# Designing a nanobody against a RelE/ParE family toxin

The target is a bacterial type II toxin-antitoxin system RelE/ParE family toxin.

Target sequence: MKPVHFVGSSREDLRELPESVQETSGFQLFKVQQGKEPDDWKPMPTVGAGVQEIRVREASGAYRVFYVAKFQEAVYVLHVFEKRSQKTA

Starting nanobody, numbered sequentially rather than by an antibody scheme: QVQLVESGGRLVQTGGSLRLSCAASGDTSDVFYMGWFRQAPGKEREFVAAISMRRGTTYYADSVAGRFTISRDNAKNTVALQMNSLKPEDTAIYYCAADVWVSDNPMRIYWGQGTQVTVSS

Predicted complex (target, then binder):
Amino acid sequence: MKPVHFVGSSREDLRELPESVQETSGFQLFKVQQGKEPDDWKPMPTVGAGVQEIRVREASGAYRVFYVAKFQEAVYVLHVFEKRSQKTA
Amino acid sequence: QVQLVESGGRLVQTGGSLRLSCAASGDTSDVFYMGWFRQAPGKEREFVAAISMRRGTTYYADSVAGRFTISRDNAKNTVALQMNSLKPEDTAIYYCAADVWVSDNPMRIYWGQGTQVTVSS
């Protein structure tokens, strides 16, 4: 199974989110490491080739984990954030 | 490094019960999930159950839900799998797994050596 490598600030960003979001995201990444799909995901081709997002929704907000899994050596987590209104972002 | 040691695999009859145990040692400060996978002859390794080491949230494969129970002991860094109502299709090598936030960057899965469970009719 492939390791997960965090790019840029994505590890720190994930660790700053609520523990329940970290836990859910971690389990979805655990599925991706097994070669399976997350429970709720979609492709993000406008961000880059092979980029996909894990979608996490909780009472505290909606959260996204952007990743690439096409490489044999690792799963790369590119960006982690809480989704906000486009008018306030 | 994390080392995982499984125990408890043996021959049991259909309908029987068995408890597997797994102990983690080494650099266990950031073990995020521990769990169990199994592999029957000629098949791919499949997920069985997992437990979050911080919050205790459990996850089960559909094929074992209601029959198997995963539990943890954070003081000993161990997890256990209670297997009830065993069926011949549960026959497999059972592997303990740990998903660890390594201090630098990668999140890695560590594997035990496996323990054989055989369910006879």

All structures and outcomes here are computed predictions, with no binding measurements behind them.

## The CDR loops and the target's helices

Binder Y59, in CDR2, rests against target F27. What does Y59D do to the starting design, the first parent?

The design is inferior by the score. It has no reliable pose, so its contacts are unknown, but a small, charged aspartate is probably a poor partner for a phenylalanine ring.

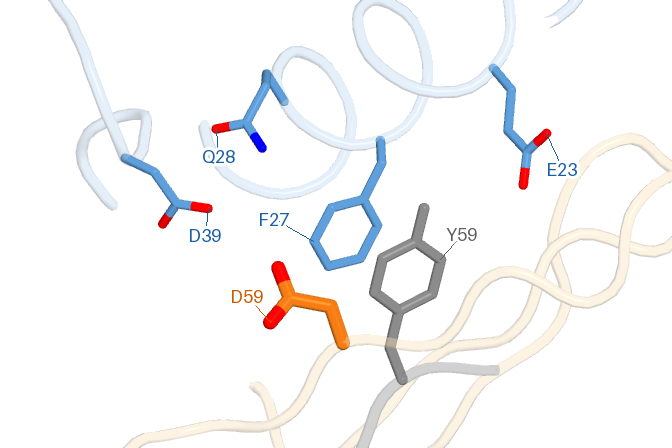
Y59D beside target E23, F27, Q28 and D39, with the old side chain gray, the new one orange and target residues blue. These views use one predicted model apiece and draw its polar contacts as dashes; the discussion ignores those that don't recur across predictions.

In CDR3, binder D99 lies against target F30 and binder P106 against target H5. How do D99F and P106Q fare together?

By the score, the pair is inferior to the parent. The model cannot place the nanobody with confidence. Phenylalanine may crowd position 99, or glutamine may unsettle the loop, but the two effects cannot be separated.

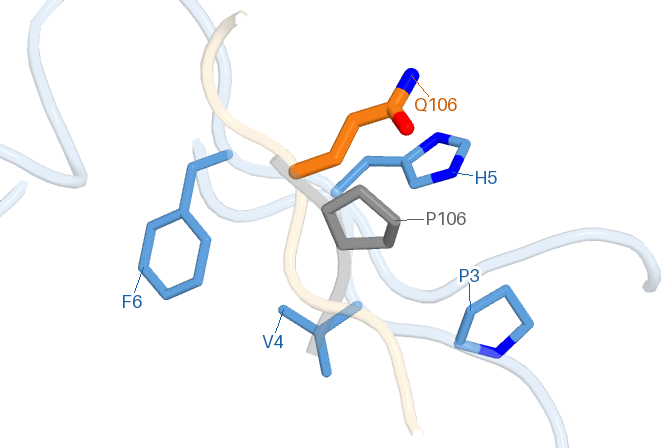
P106Q beside target P3, V4, H5 and F6.

Binder S52 hydrogen-bonds to target E23, Y59 meets target F27, and the backbone of S103 bonds to target R11. What follows from S52V, Y59T and S103T?

This design also scores as inferior, and no dependable complex emerges. Losing the ring at 59 is a plausible cause, though the other substitutions could contribute.

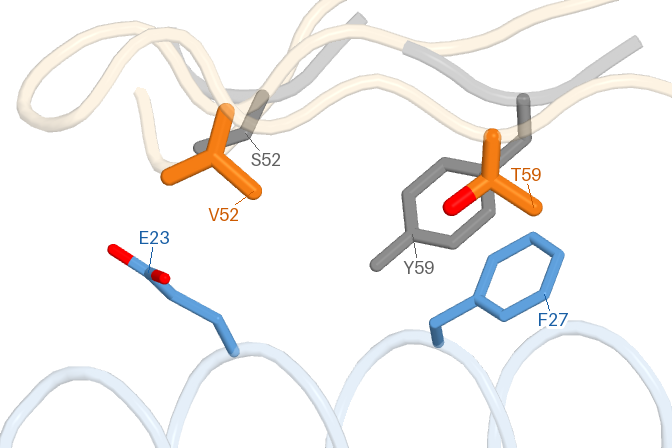
Y59T and S52V near target E23 and F27.

Binder D30, in CDR1, forms a salt bridge with target R15. Does D30A matter?

The score is about unchanged, and the parent stays. Alanine makes no lasting contact, which suggests the bridge adds little. Exposed charge pairs often gain little over contact with water.

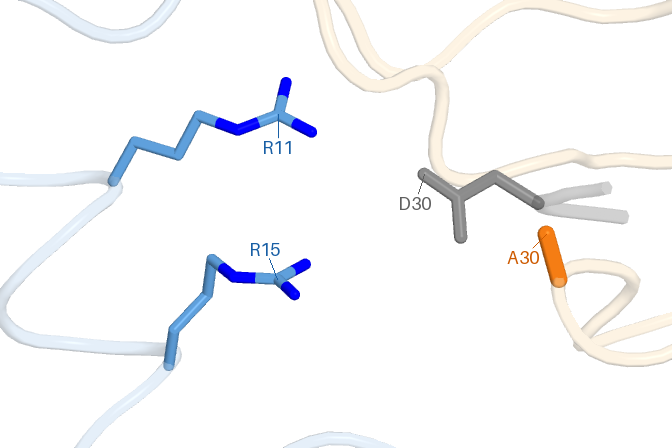
D30A near target R11 and R15.

## CDR3 and its neighbours

Binder D99 touches target F30, while N105 lies against target F6 and bonds to its backbone. Binder M107 pairs its backbone with target V4, touches V4 and L29, and bonds to Q33. What comes of D99Q, N105T and M107L?

The design scores about level with the parent and is not kept. Q99 adds hydrogen bonds to target Q33 and the G26 backbone. T105 trades target F6 for P3, while L107 reaches F6 but loses the backbone pairing. Gains and losses may cancel.

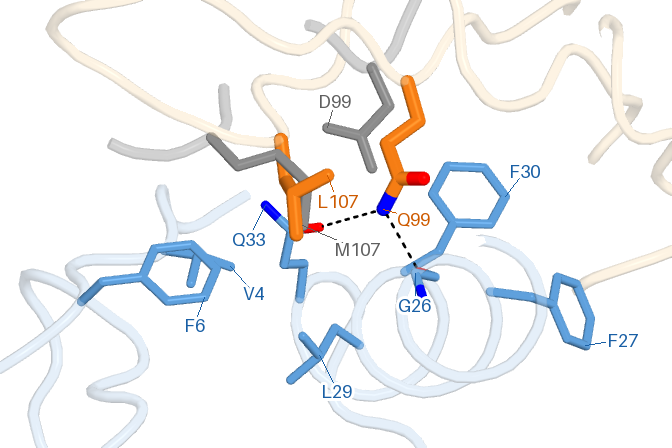
M107L and D99Q among target V4, F6, G26, F27, L29, F30 and Q33.

Binder W101 nestles among target F6, R11, L14 and R15, and M107 sits by target V4 and L29. How does the design respond to W101E and M107Q?

It is inferior by the score, with no trustworthy pose. Both substitutions put polar groups where nonpolar side chains cover the target, a likely cost that cannot be assigned to either alone.

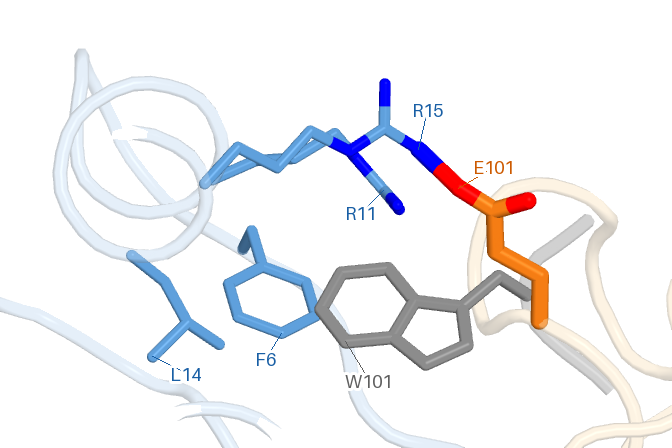
W101E beside target F6, R11, L14 and R15.

Binder R55 touches target S20 and forms a salt bridge with E23, D99 meets target F30, and I109 contacts target M1, F30 and Q33. What do R55W, D99Q and I109V bring?

The result is far superior by the score and becomes the parent. W55 lies along target E19 and E23, hydrogen-bonding to E19, and V109 keeps the isoleucine's partners. Q99 again bonds to target G26 and Q33, and binder Y33 now reaches target F30. A neutral amide probably suits the space beside F30 better than a charge, but the credit belongs to the set.

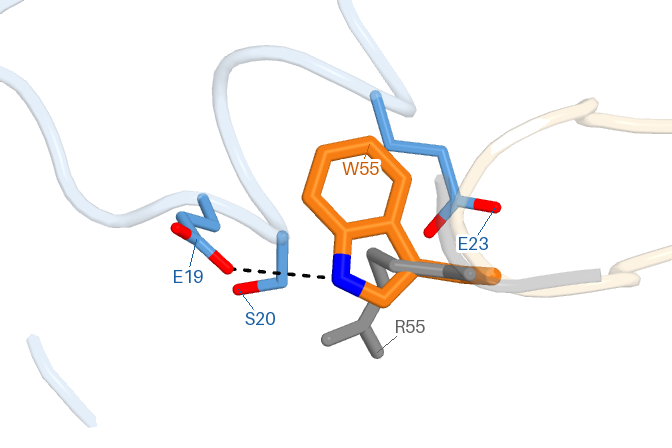
R55W beside target E19, S20 and E23.

In this parent, binder M107 touches target V4, F6 and L29, with backbone bonds to V4 and Q33. What does M107L do alone?

It is superior by the score and is carried forward. Leucine gives up target L29 but keeps the other contacts, while binder N105 gains a backbone bond to target R11 and binder R108 meets target P3. The branched, less flexible side chain may seat the loop better.

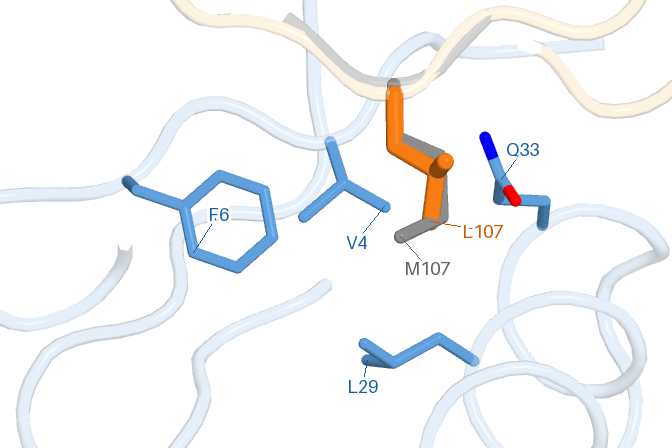
M107L among target V4, F6, L29 and Q33.

Binder N105 now lies against target F6 and hydrogen-bonds to both the F6 backbone and R11. What is the effect of N105T?

The score marks this design as far inferior. T105 has no persistent target contact, and binder V102 loses its bond to target R11. Threonine, branched close to the backbone, may distort this turn. It also left F6 in the earlier combination, where its companions may have masked the cost.

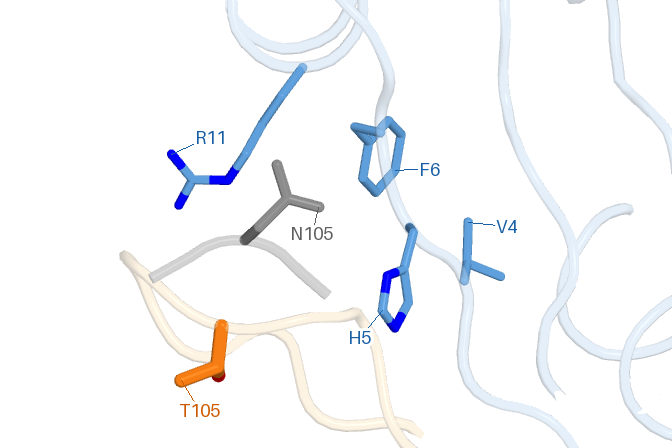
N105T near target V4, H5, F6 and R11.

## Around target E23, F27 and F30

Binder Y33 bonds to the backbone of target E23 and covers G26, F27 and F30. Binder T57 also bonds to target E23, and Y59 touches target F27. What happens with Y33S, T57S and Y59N?

The design is far inferior by the score, and its placement is uncertain. Removing two rings probably strips cover from the target's aromatic patch, although no substitution is isolated.

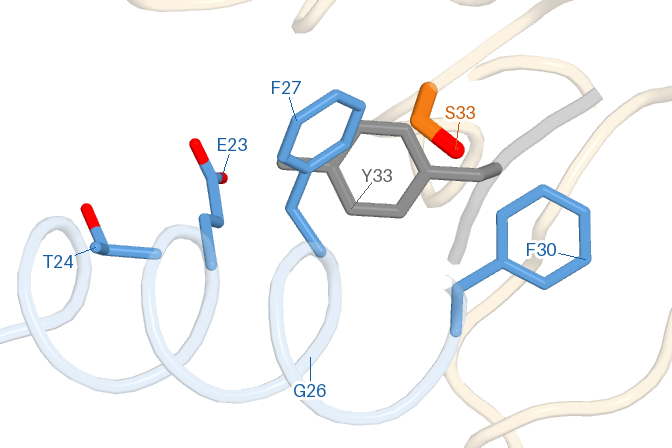
Y33S beside target E23, T24, G26, F27 and F30.

Binder Y33 has those same contacts, and W55 lies along target E19 and E23. How do Y33H and the reversion W55R compare with the parent?

Together they score as superior, making a new parent. H33 keeps the tyrosine's contacts and also presses against target E23, while R55 restores its salt bridge to E23. Binder framework residues E44 and R45 engage target K36. A compact polar ring and a positive charge plausibly suit this acidic stretch, though their shares are unknown. Tryptophan at 55 is evidently not needed to keep the earlier advance.

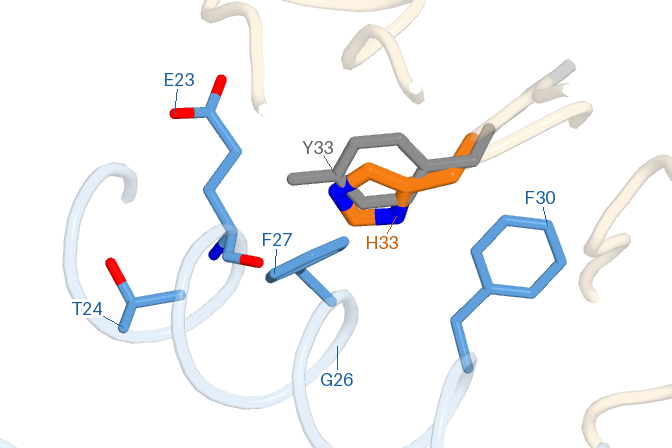
Y33H beside target E23, T24, G26, F27 and F30.

Binder G35 only grazes target F30, Q99 touches F30 and bonds to target G26 and Q33, and V109 contacts F30 and Q33. Where do G35E, Q99E and V109L lead?

They give a far inferior design by the score. The nanobody shifts, both glutamates sit against target F30, position 99 loses its hydrogen bonds, and L109 meets target M1 instead of its former partners. Burying two negative charges by a ring is probably costly, and glutamate lacks glutamine's donor group. The added bulk may also matter.

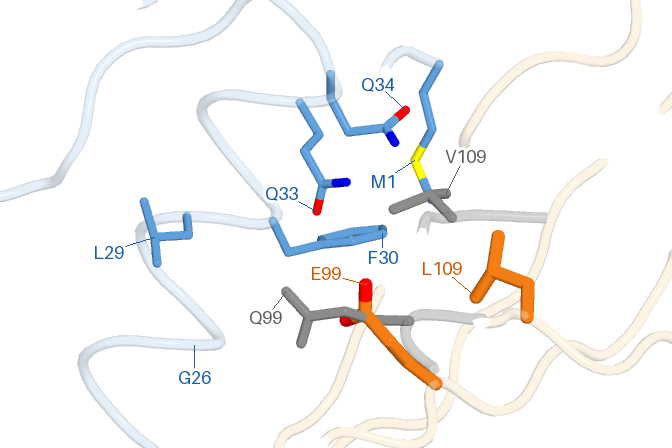
Q99E and V109L among target M1, G26, L29, F30, Q33 and Q34.

## The target's first strand and the flanking contacts

Binder P106 rests on target H5. What changes with P106T?

The design is superior by the score and takes over as parent. T106 keeps the contact and adds a hydrogen bond to H5. Binder N105 exchanges its earlier contacts with target F6 for a backbone-to-backbone bond, and binder D104 forms a salt bridge with target R15. Threonine favors extended conformations, so it may help CDR3 align with the target strand.

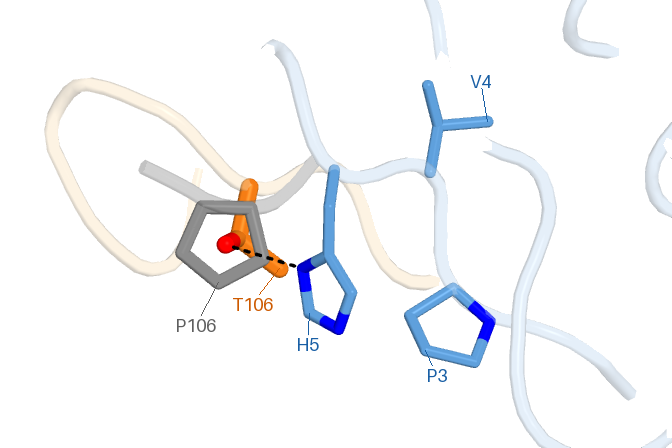
P106T beside target P3, V4 and H5.

Binder S52 touches target E23 and hydrogen-bonds to it. How does S52N fare?

By the score it is about equal, so the parent remains. Asparagine keeps the contact without the bond. That bond may be dispensable because binder R55 and T57 also engage target E23.

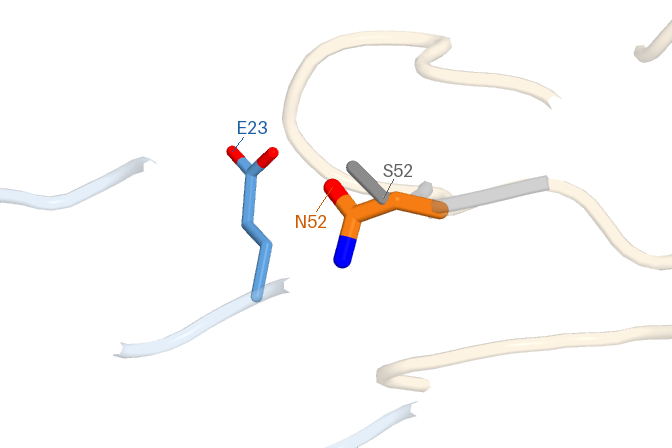
S52N beside target E23.

Binder R108 just brushes target P3 and Q33. What does R108G do?

The score hardly moves, and the substitution is not kept. Glycine still skims target Q33, and binder V109 picks up target M1. The arginine appears to contribute little.

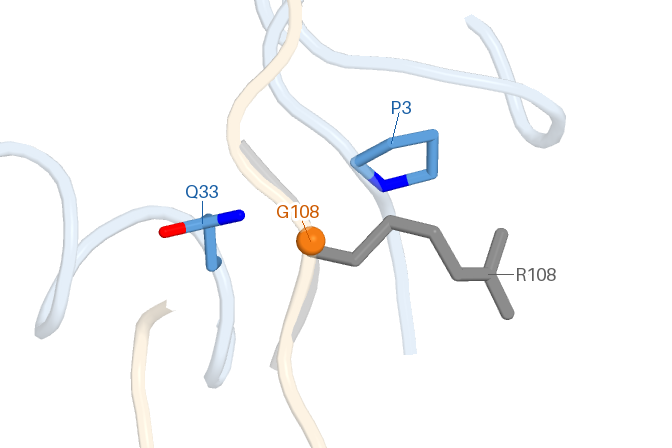
R108G near target P3 and Q33.

Binder Y59 still lies against target F27. What does Y59D do in this parent?

It is inferior by the score. This time a pose is available: D59 touches F27 and forms a salt bridge with target K31, but sits near the like charge of target D39. Binder F47 moves from target F27 to K31. The bridge apparently cannot offset the repulsion and lost aromatic packing.

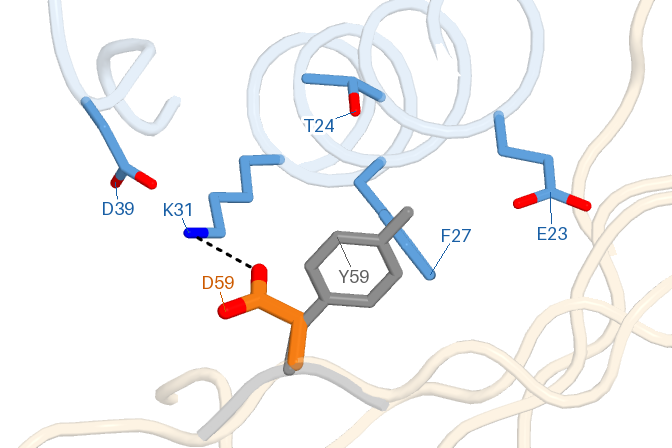
Y59D among target E23, T24, F27, K31 and D39.

Binder S52 retains its hydrogen bond to target E23. What is the result of S52V alone?

The design is comparable by the score, and the parent stands. Valine touches E23 without bonding, and binder R55 gains a salt bridge to target E19. This tolerance hints that S52V was not the main problem in its earlier combination, though that parent differed.

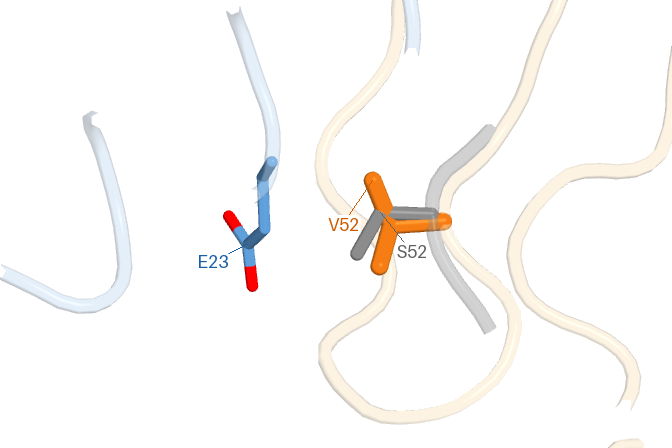
S52V beside target E23.

## What the target wants

The best design carries Y33H, D99Q, P106T, M107L and I109V. It is far superior to the start by the score, with a confidently predicted interface.

Its sequence: QVQLVESGGRLVQTGGSLRLSCAASGDTSDVFHMGWFRQAPGKEREFVAAISMRRGTTYYADSVAGRFTISRDNAKNTVALQMNSLKPEDTAIYYCAAQVWVSDNTLRVYWGQGTQVTVSS

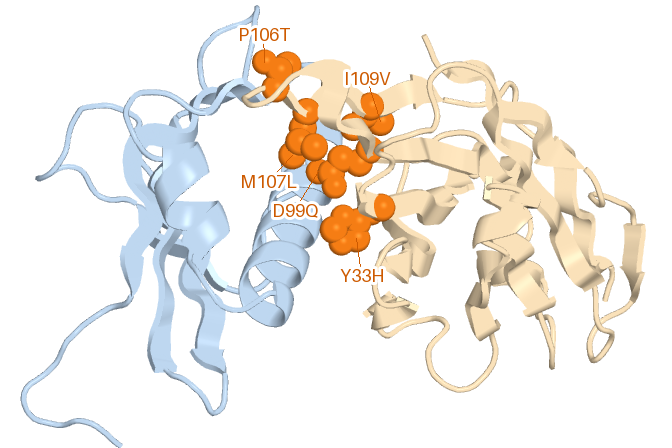
The final complex, with the target pale blue, the binder pale orange and side chains that differ from the start as orange spheres.

The predictions favor covering target F27 and F30 with rings and nonpolar groups: binder H33, F37, F47, Y59 and V109. Beside them, binder Q99 supplies a neutral amide for target G26 and Q33, while R55 complements target E23. Support for H33, R55, Q99 and V109 comes only from combined substitutions.

Along target V4 to F6, the predictions favor a CDR3 that pairs backbone to backbone, with asparagine at 105, threonine at 106 and leucine at 107, each supported by a single substitution. Binder W101 stays against target F6 and R11.

Binder positions 30, 52 and 108 tolerate the substitutions tried. The predictions argue against threonine at 105 and aspartate at 59 and, less directly, against acids beside target F30 or stripping the rings from binder positions 33 and 101.